The target is a LAGLIDADG endonuclease from Gigaspora margarita, possibly a single domain of it.

Target sequence: MSKKQCTTLLSLILGIFVGGPLENVTAEKFTNLIDSFDKNNKINNVLKKPENKHGHLHFKSKSEAEEAYKSFNNERCIIDDKDLQKKTSSFKALIRRSDTQDLEGFLRNDNEFGDLNITKKFFAKLYEEEITPNSFIKLKKANLKKCGLKIGPSLEVKDYISKLG

Starting minibinder sequence: NSLSEEERYERKIREAREVIEELEEEDDDFVQYMASEFRSKADELAKQSDGNYDFYAVGHVRFTLFLFIYYYFN

Predicted starting complex, target first:
Amino acid sequence: MSKKQCTTLLSLILGIFVGGPLENVTAEKFTNLIDSFDKNNKINNVLKKPENKHGHLHFKSKSEAEEAYKSFNNERCIIDDKDLQKKTSSFKALIRRSDTQDLEGFLRNDNEFGDLNITKKFFAKLYEEEITPNSFIKLKKANLKKCGLKIGPSLEVKDYISKLG
Amino acid sequence: NSLSEEERYERKIREAREVIEELEEEDDDFVQYMASEFRSKADELAKQSDGNYDFYAVGHVRFTLFLFIYYYFN
Repeated sequence: MSKKQCTTLLSLILGIFVGGPLENVTAEKFTNLIDSFDKNNKINNVLKKPENKHGHLHFKSKSEAEEAYKSFNNERCIIDDKDLQKKTSSFKALIRRSDTQDLEGFLRNDNEFGDLNITKKFFAKLYEEEITPNSFIKLKKANLKKCGLKIGPSLEVKDYISKLG
Repeated sequence: NSLSEEERYERKIREAREVIEELEEEDDDFVQYMASEFRSKADELAKQSDGNYDFYAVGHVRFTLFLFIYYYFN
């Protein structure tokens, strides 16, 4: 289904987080696996404990980390399918079953969203349009206008959404 | 097709707890800190069973978890 099941990228400074069925995988084996996906990687350092199901890749610069992220994002990392499917299943279940009620609960309890003073009719529109957490984070200005927001509020909500990622 | 309000509340908490349990297994100080905070809130919400189902609070926990796994693990 997704090329991202084995790999998680954090766009933080100089590191990439790699998760998967990596239990009992040494730092040497982990590095060899990464090399097999990107022979030209410029990894500066690798942090991997054999008992962990994850590792970290460190780079000397942001541009090198971003280049490596693009390379790994296009490759599938496979060590042990069973462990990947278990973790993916619980994460998939939450993502798939998060509903508009979860979204409403979050937005009503978030002070940053409250400070936008968005019309309360907006919440009714979220239910009417069946906006879930997964679709909310993907909304564009045009979608927000269809939810009844004027141009200004639509830009404010779009900016708010961008700050969640 | 029609879960009771109580059953839906319990399901939402259970789904959150399953994700939290997997986060607690990570050997990463930041992830363990976040998992501990999620665990504390989920356990508090699980005690609210006598017809006072705070779906807004459960939604806050579930959406925050959603954001964490979506952006941190993707």

All structures and effects on binding described here come from computation, not experiment.

## Variant 1

With E25D and F55Q, the binder is predicted to rank alongside the template, initially the starting design, which is retained. The pose shifts, but Gln55 in helix 3 packs against target Gln101 as Phe55 did, suggesting that this contact needs no aromatic ring. Shortening Glu25 costs only a glancing contact with target Lys53.

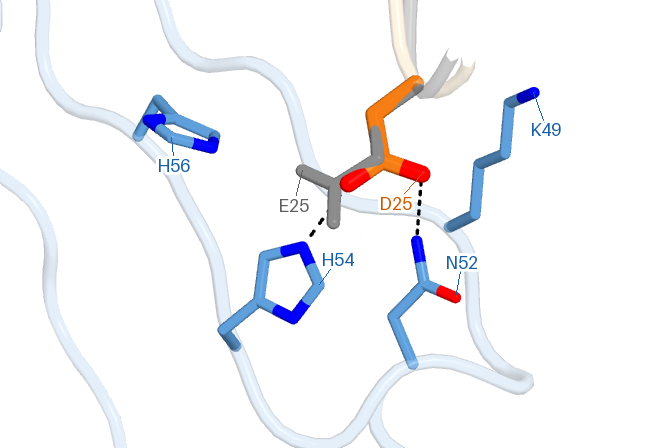
E25D near target Asn52, His54 and His56, with the old side chain gray, the new one orange and target residues blue. Dashes in these pictures mark polar contacts in a single prediction; the text follows the consensus of the predictions, so the two can differ.

## Variant 2

Variant V19M/F63W is predicted to be strongly affinity-lowering, and no reliable complex emerges. In the template, Val19 in helix 1 rests against target Ser90, Phe91 and Leu94, and Phe63 in helix 3 against target Leu103, Phe106 and Pro133. Either larger replacement may overfill its site.

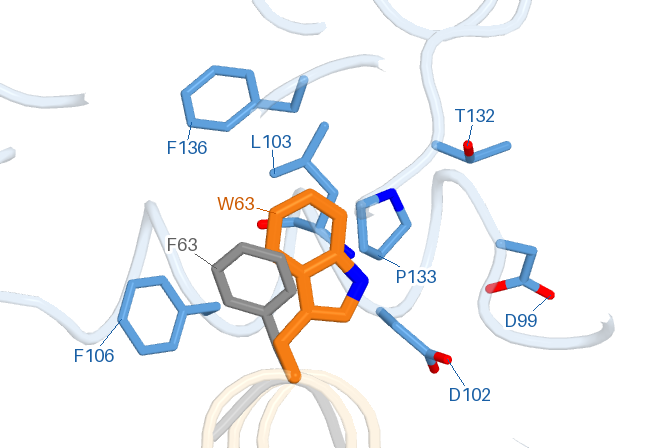
F63W overlaid on the template pose, near target Leu103, Phe106 and Pro133.

## Variant 3

The binder bearing V19F and F66L is predicted to underperform the template by far. In a shifted pose, Phe19 keeps only target Ser90 of valine's three partners. Leu66 touches target Leu94 and Ile95 but loses Pro133, Asn134 and Ile137, so both mutations appear to erode hydrophobic packing.

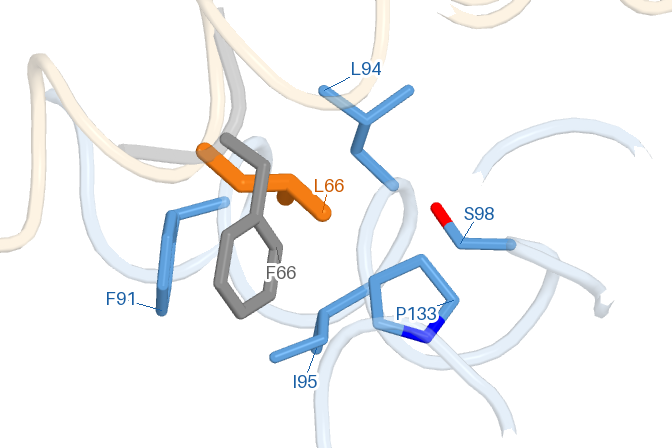
F66L near target Leu94, Ile95 and Pro133.

## Variant 4

If the binder takes on E15R and D28Y, its predicted engagement is severely impaired, with no dependable pose. Glu15 in helix 1 forms a salt bridge with target Arg97, which arginine would probably repel. Loop residue Asp28 has no stable contact to lose.

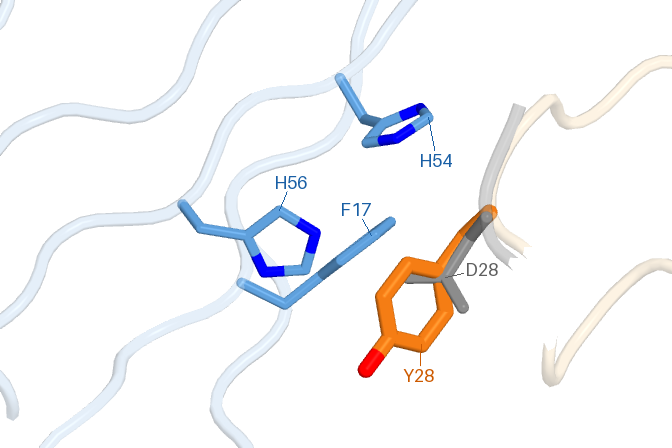
D28Y overlaid on the template pose, near target Phe17, His54 and His56.

## Variant 5

Were the binder to take on Y56R and L67F, the expected result would be a large loss of binding. Both lie in helix 3. Arg56 trades tyrosine's hydrogen bonds for a salt bridge with target Glu104, but brings positive charge near target Arg108. Phe67 leaves target Phe106 for Ile13 and Leu14, and its bulk may drive the accompanying pose shift.

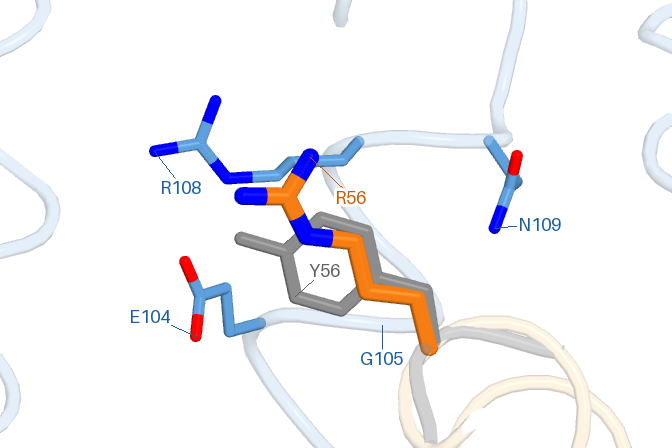
Y56R near target Glu104 and Arg108.

## Variant 6

With A57K and H60F, the binder is predicted to rank above the template, and both mutations are carried forward. Phe60 in helix 3 keeps histidine's partners, target Phe106 and Asn109, and its less polar ring plausibly suits the aromatic neighbor better. Position 57 has no stable contact before or after. The pose also shifts, bringing binder Leu23 onto target Phe91.

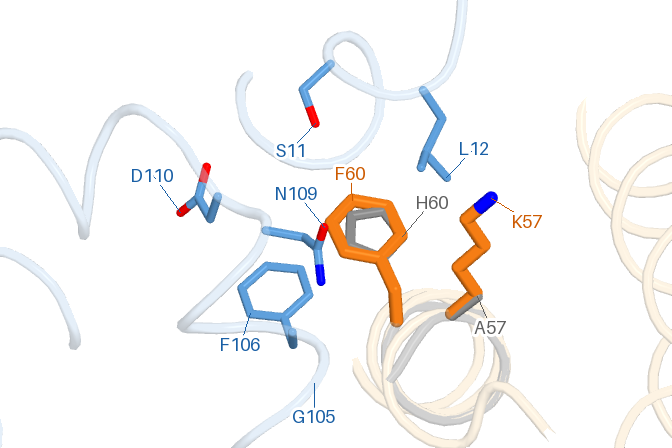
H60F and A57K near target Phe106, Asn109 and Asp110.

## Variant 7

Variant Y33I/G59S is predicted to be strongly affinity-lowering. Ile33 in helix 2 loses tyrosine's packing against target Phe17 and His56. Ser59 hydrogen-bonds to the backbone of target Gln101 and presses on Asp102 and Gly105, but may crowd a spot where glycine lets helix 3 approach closely.

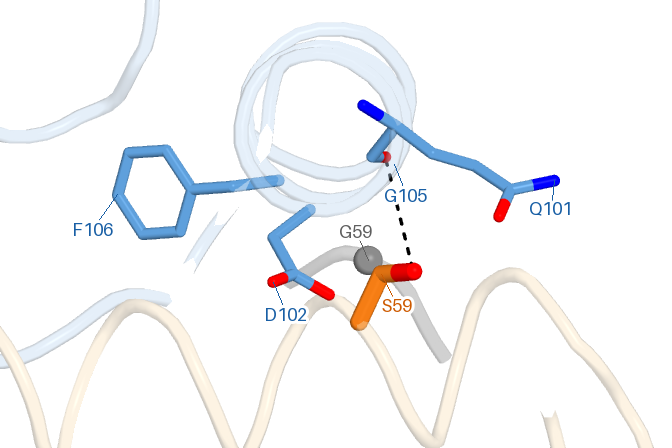
G59S near target Gln101, Asp102 and Gly105.

## Variant 8

The binder bearing T64W and I69M, both in helix 3, is predicted to fall far short of the template. Trp64 packs against target Phe106, which threonine only grazed, while Met69 keeps target Phe91 but loses Ile95. The pose shifts and binder Val19, Leu23 and Phe73 all leave Phe91, a loss that probably outweighs the new contact.

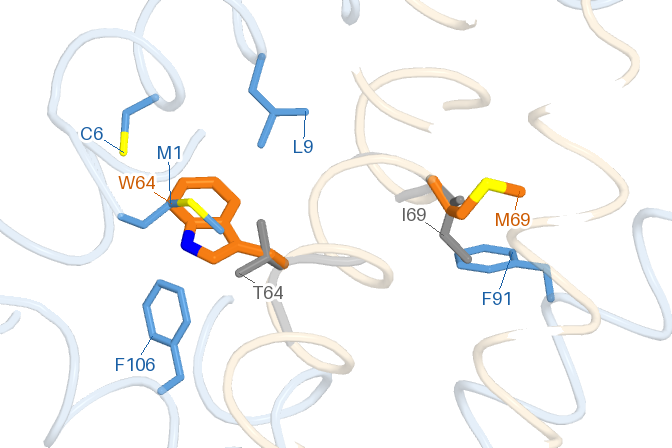
T64W and I69M near target Leu9, Phe91 and Phe106.

## Variant 9

If the binder takes on E15Y and F38L, its predicted engagement is impaired. Tyr15 gives up the salt bridge and packing with target Arg97, and in the shifted pose binder Arg62 loses its hydrogen bond to that residue's backbone. Position 38 in helix 2 makes no stable contact either way, although it could affect the fold.

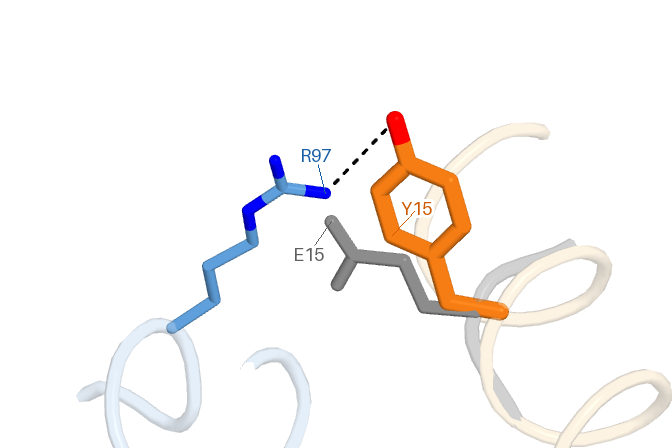
E15Y near target Arg97.

## Variant 10

Were the binder to take on K12E and F60M, a large loss of binding would be expected. Lys12 in helix 1 forms salt bridges with target Asp99 and Asp102, whereas Glu12 places like charge beside Asp102. Met60 retains phenylalanine's partners and adds target Cys6, making the charge reversal the likelier cause.

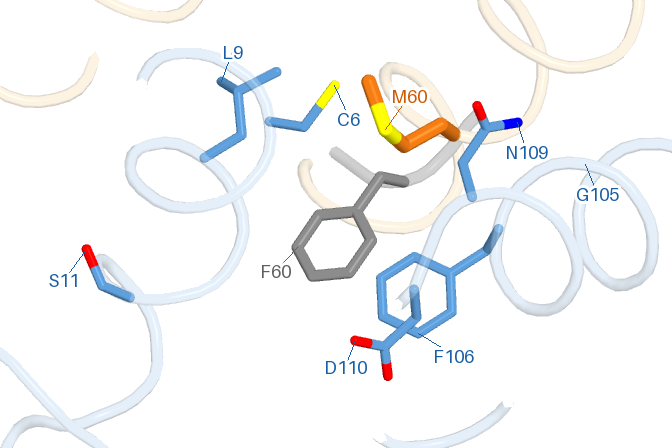
F60M near target Cys6, Phe106 and Asn109.

## Variant 11

With D27N and D28S, the binder is predicted to rank above the template and replaces it. Neither loop position touches the target steadily before or after, and binder Lys12 loses its hydrogen bond to target Gln101, so contacts do not explain the gain. Removing two negative charges might ease repulsion within this acidic stretch.

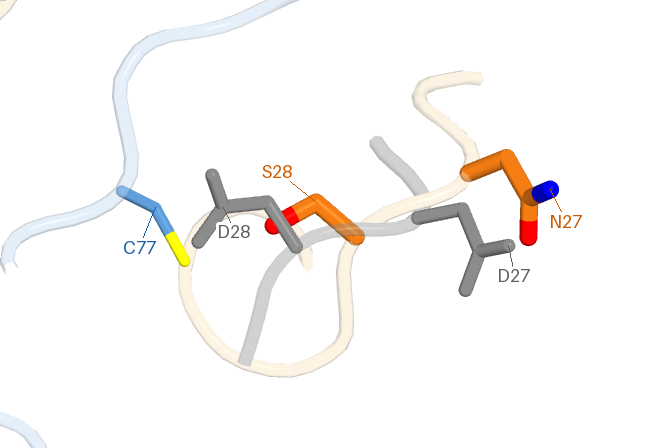
D27N and D28S near target Cys77.

## Variant 12

Variant E26S/Y56D/V58L is predicted to be affinity-enhancing and becomes the template. Loop residue 26 exchanges a salt bridge with target Lys87 for a hydrogen bond to Asp83. Asp56 keeps only tyrosine's contact with target Gly105 and sits near the like-charged Glu104, while position 58 still makes no stable contact. The benefit may be indirect, since binder Lys57 now hydrogen-bonds to target Asn109 and binder Lys12 regains its bond to target Gln101.

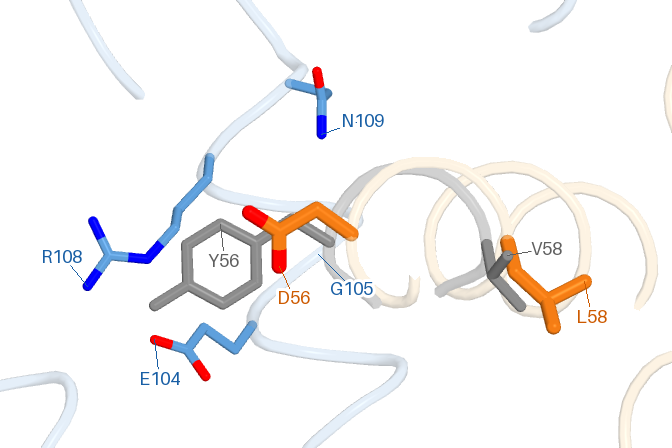
Y56D and V58L near target Glu104, Gly105 and Asn109.

## Variant 13

The binder bearing V19M and L23F is predicted to underperform the template by a wide margin. Met19 keeps target Leu94 but loses Ser90 and Phe91, while Phe23 merely preserves leucine's contact with Phe91. The pose shifts, consistent with limited room along this face of helix 1.

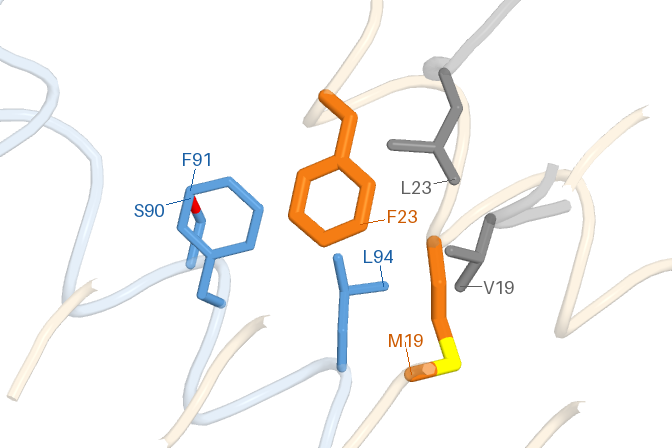
V19M and L23F near target Ser90, Phe91 and Leu94.

## Variant 14

If the binder takes on L65Y and N74L, its predicted engagement is greatly impaired. Tyr65 in helix 3 loses leucine's packing against target Leu94, perhaps being too large or polar for the site. Terminal Leu74 gains contacts with target Thr88 and Lys92, which apparently do not compensate.

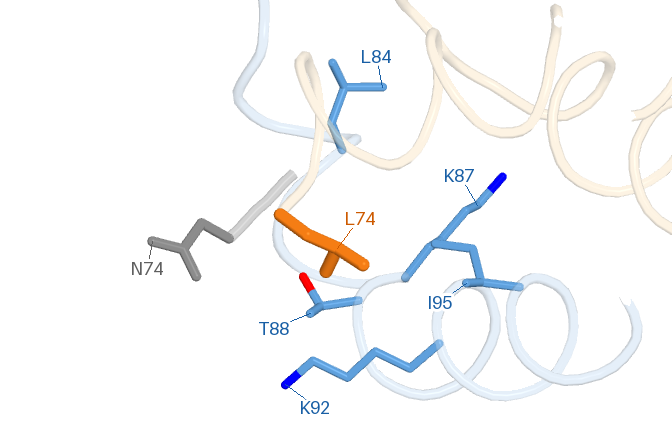
N74L near target Thr88 and Lys92.

## Variant 15

Were the binder to take on R8N and G59I, the modelled result would be a large loss of binding. Asn8 in helix 1 lacks arginine's hydrogen bond to target Gln101. Ile59 presses on target Asp102 and Gly105 and may wedge the helices apart. The pose shifts, and binder helix 2 loses contacts with target Leu12 and Phe17.

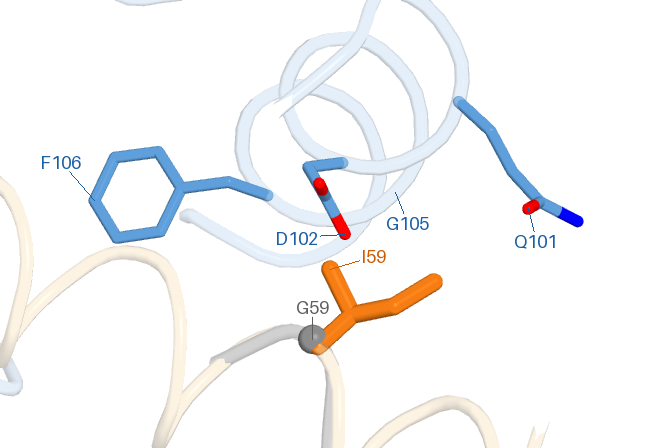
G59I near target Asp102, Gly105 and Phe106.

## Variant 16

With K57R and V61A, the binder is predicted to rank level with the template, which stays in place. Arg57 exchanges lysine's contacts with target Met1, Ser2, Cys6 and Asn109 for a salt bridge with Glu23, and Ala61 loses valine's contact with Met1. In the shifted pose helix 2 finds new partners, including target Pro21, Leu33 and Phe37, which may offset the losses.

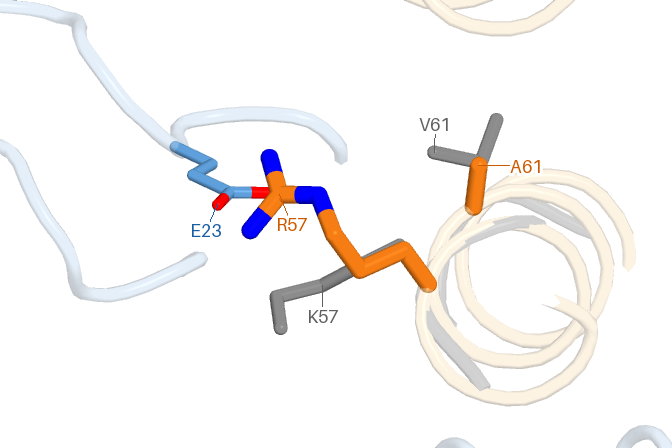
K57R and V61A, with target Glu23.

## Variant 17

Variant S26A/S28D/G59A is predicted to be affinity-lowering. Ala26 cannot keep serine's hydrogen bond to target Asp83, and Asp28 restores a negative charge where serine grazed target Asp80 and Asp83. Ala59 contacts target Asp102 and Gly105 as the pose shifts, again suggesting crowding.

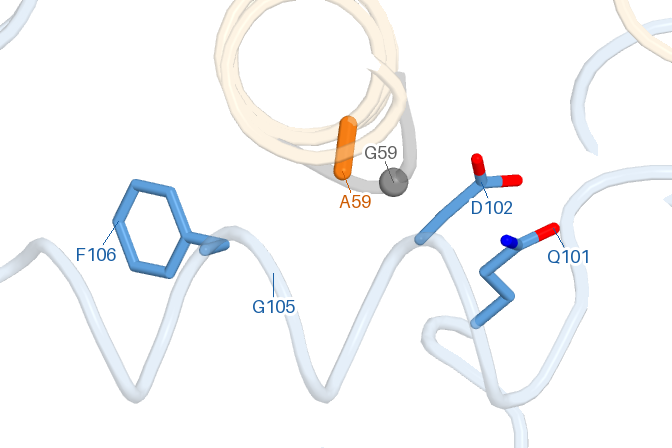
G59A near target Asp102 and Gly105.

## Variant 18

The binder bearing R8Q and E15A is predicted to underperform the template severely. Gln8 does not maintain the hydrogen bond to target Gln101, and Ala15 loses both packing and the salt bridge with target Arg97. Helix 1 thus sheds two polar links, either of which could account for the decline.

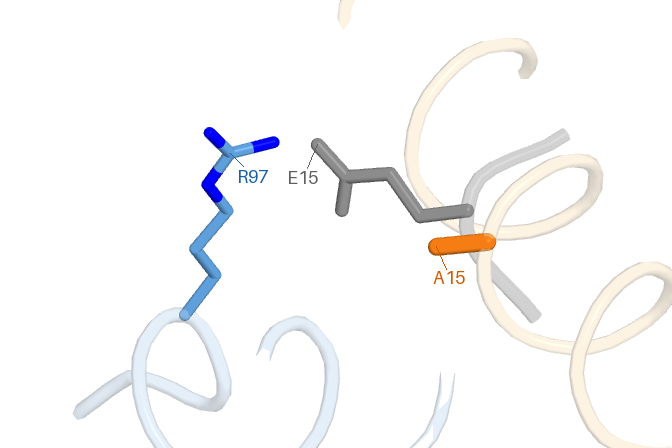
E15A near target Arg97.

## Final design and target preferences

The best design is variant 12, which carries E26S, D27N, D28S, Y56D, A57K, V58L and H60F. It has a confidently modelled interface and is predicted to bind far better than the starting design.

Final sequence: NSLSEEERYERKIREAREVIEELEESNSDFVQYMASEFRSKADELAKQSDGNYDFDKLGFVRFTLFLFIYYYFN

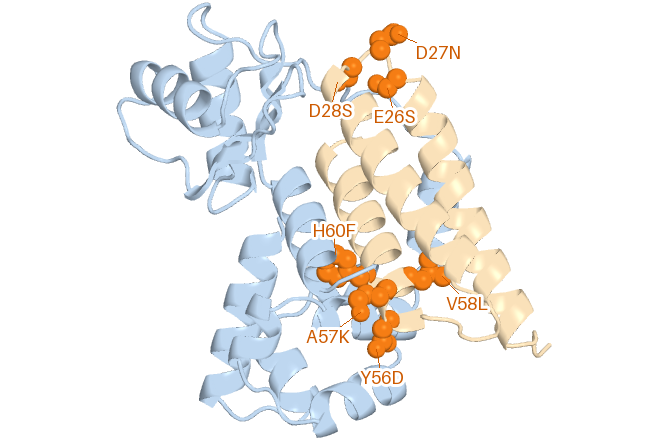
The final complex, with the target pale blue, the binder pale orange and side chains that differ from the start as orange spheres.

Because mutations are always combined, preferences at single positions are inferences. The predictions favor a closely fitted hydrophobic center: binder Phe60, Phe63 and Leu67 around target Phe106, binder Phe66 against target Ile95, Pro133 and Ile137, and aliphatic Val19, Leu23, Leu65 and Ile69 over target Phe91 and Leu94. Binder Tyr33 adds aromatic packing against target Phe17.

Along helix 1, they favor a long hydrogen-bond donor, Arg8, for target Gln101, positive Lys12 for target Asp99 and Asp102, and negative Glu15 for target Arg97. Small neutral polar residues appear to suit loop positions 26 to 28, while positions 25, 55, 57 and 61 tolerate some change.

The predictions disfavor reversing the charge at binder position 12 or 15, enlarging Val19 and adding a side chain at Gly59. Extra bulk at 63, 64, 65 or 67 also accompanies predicted losses, even where it creates new contacts.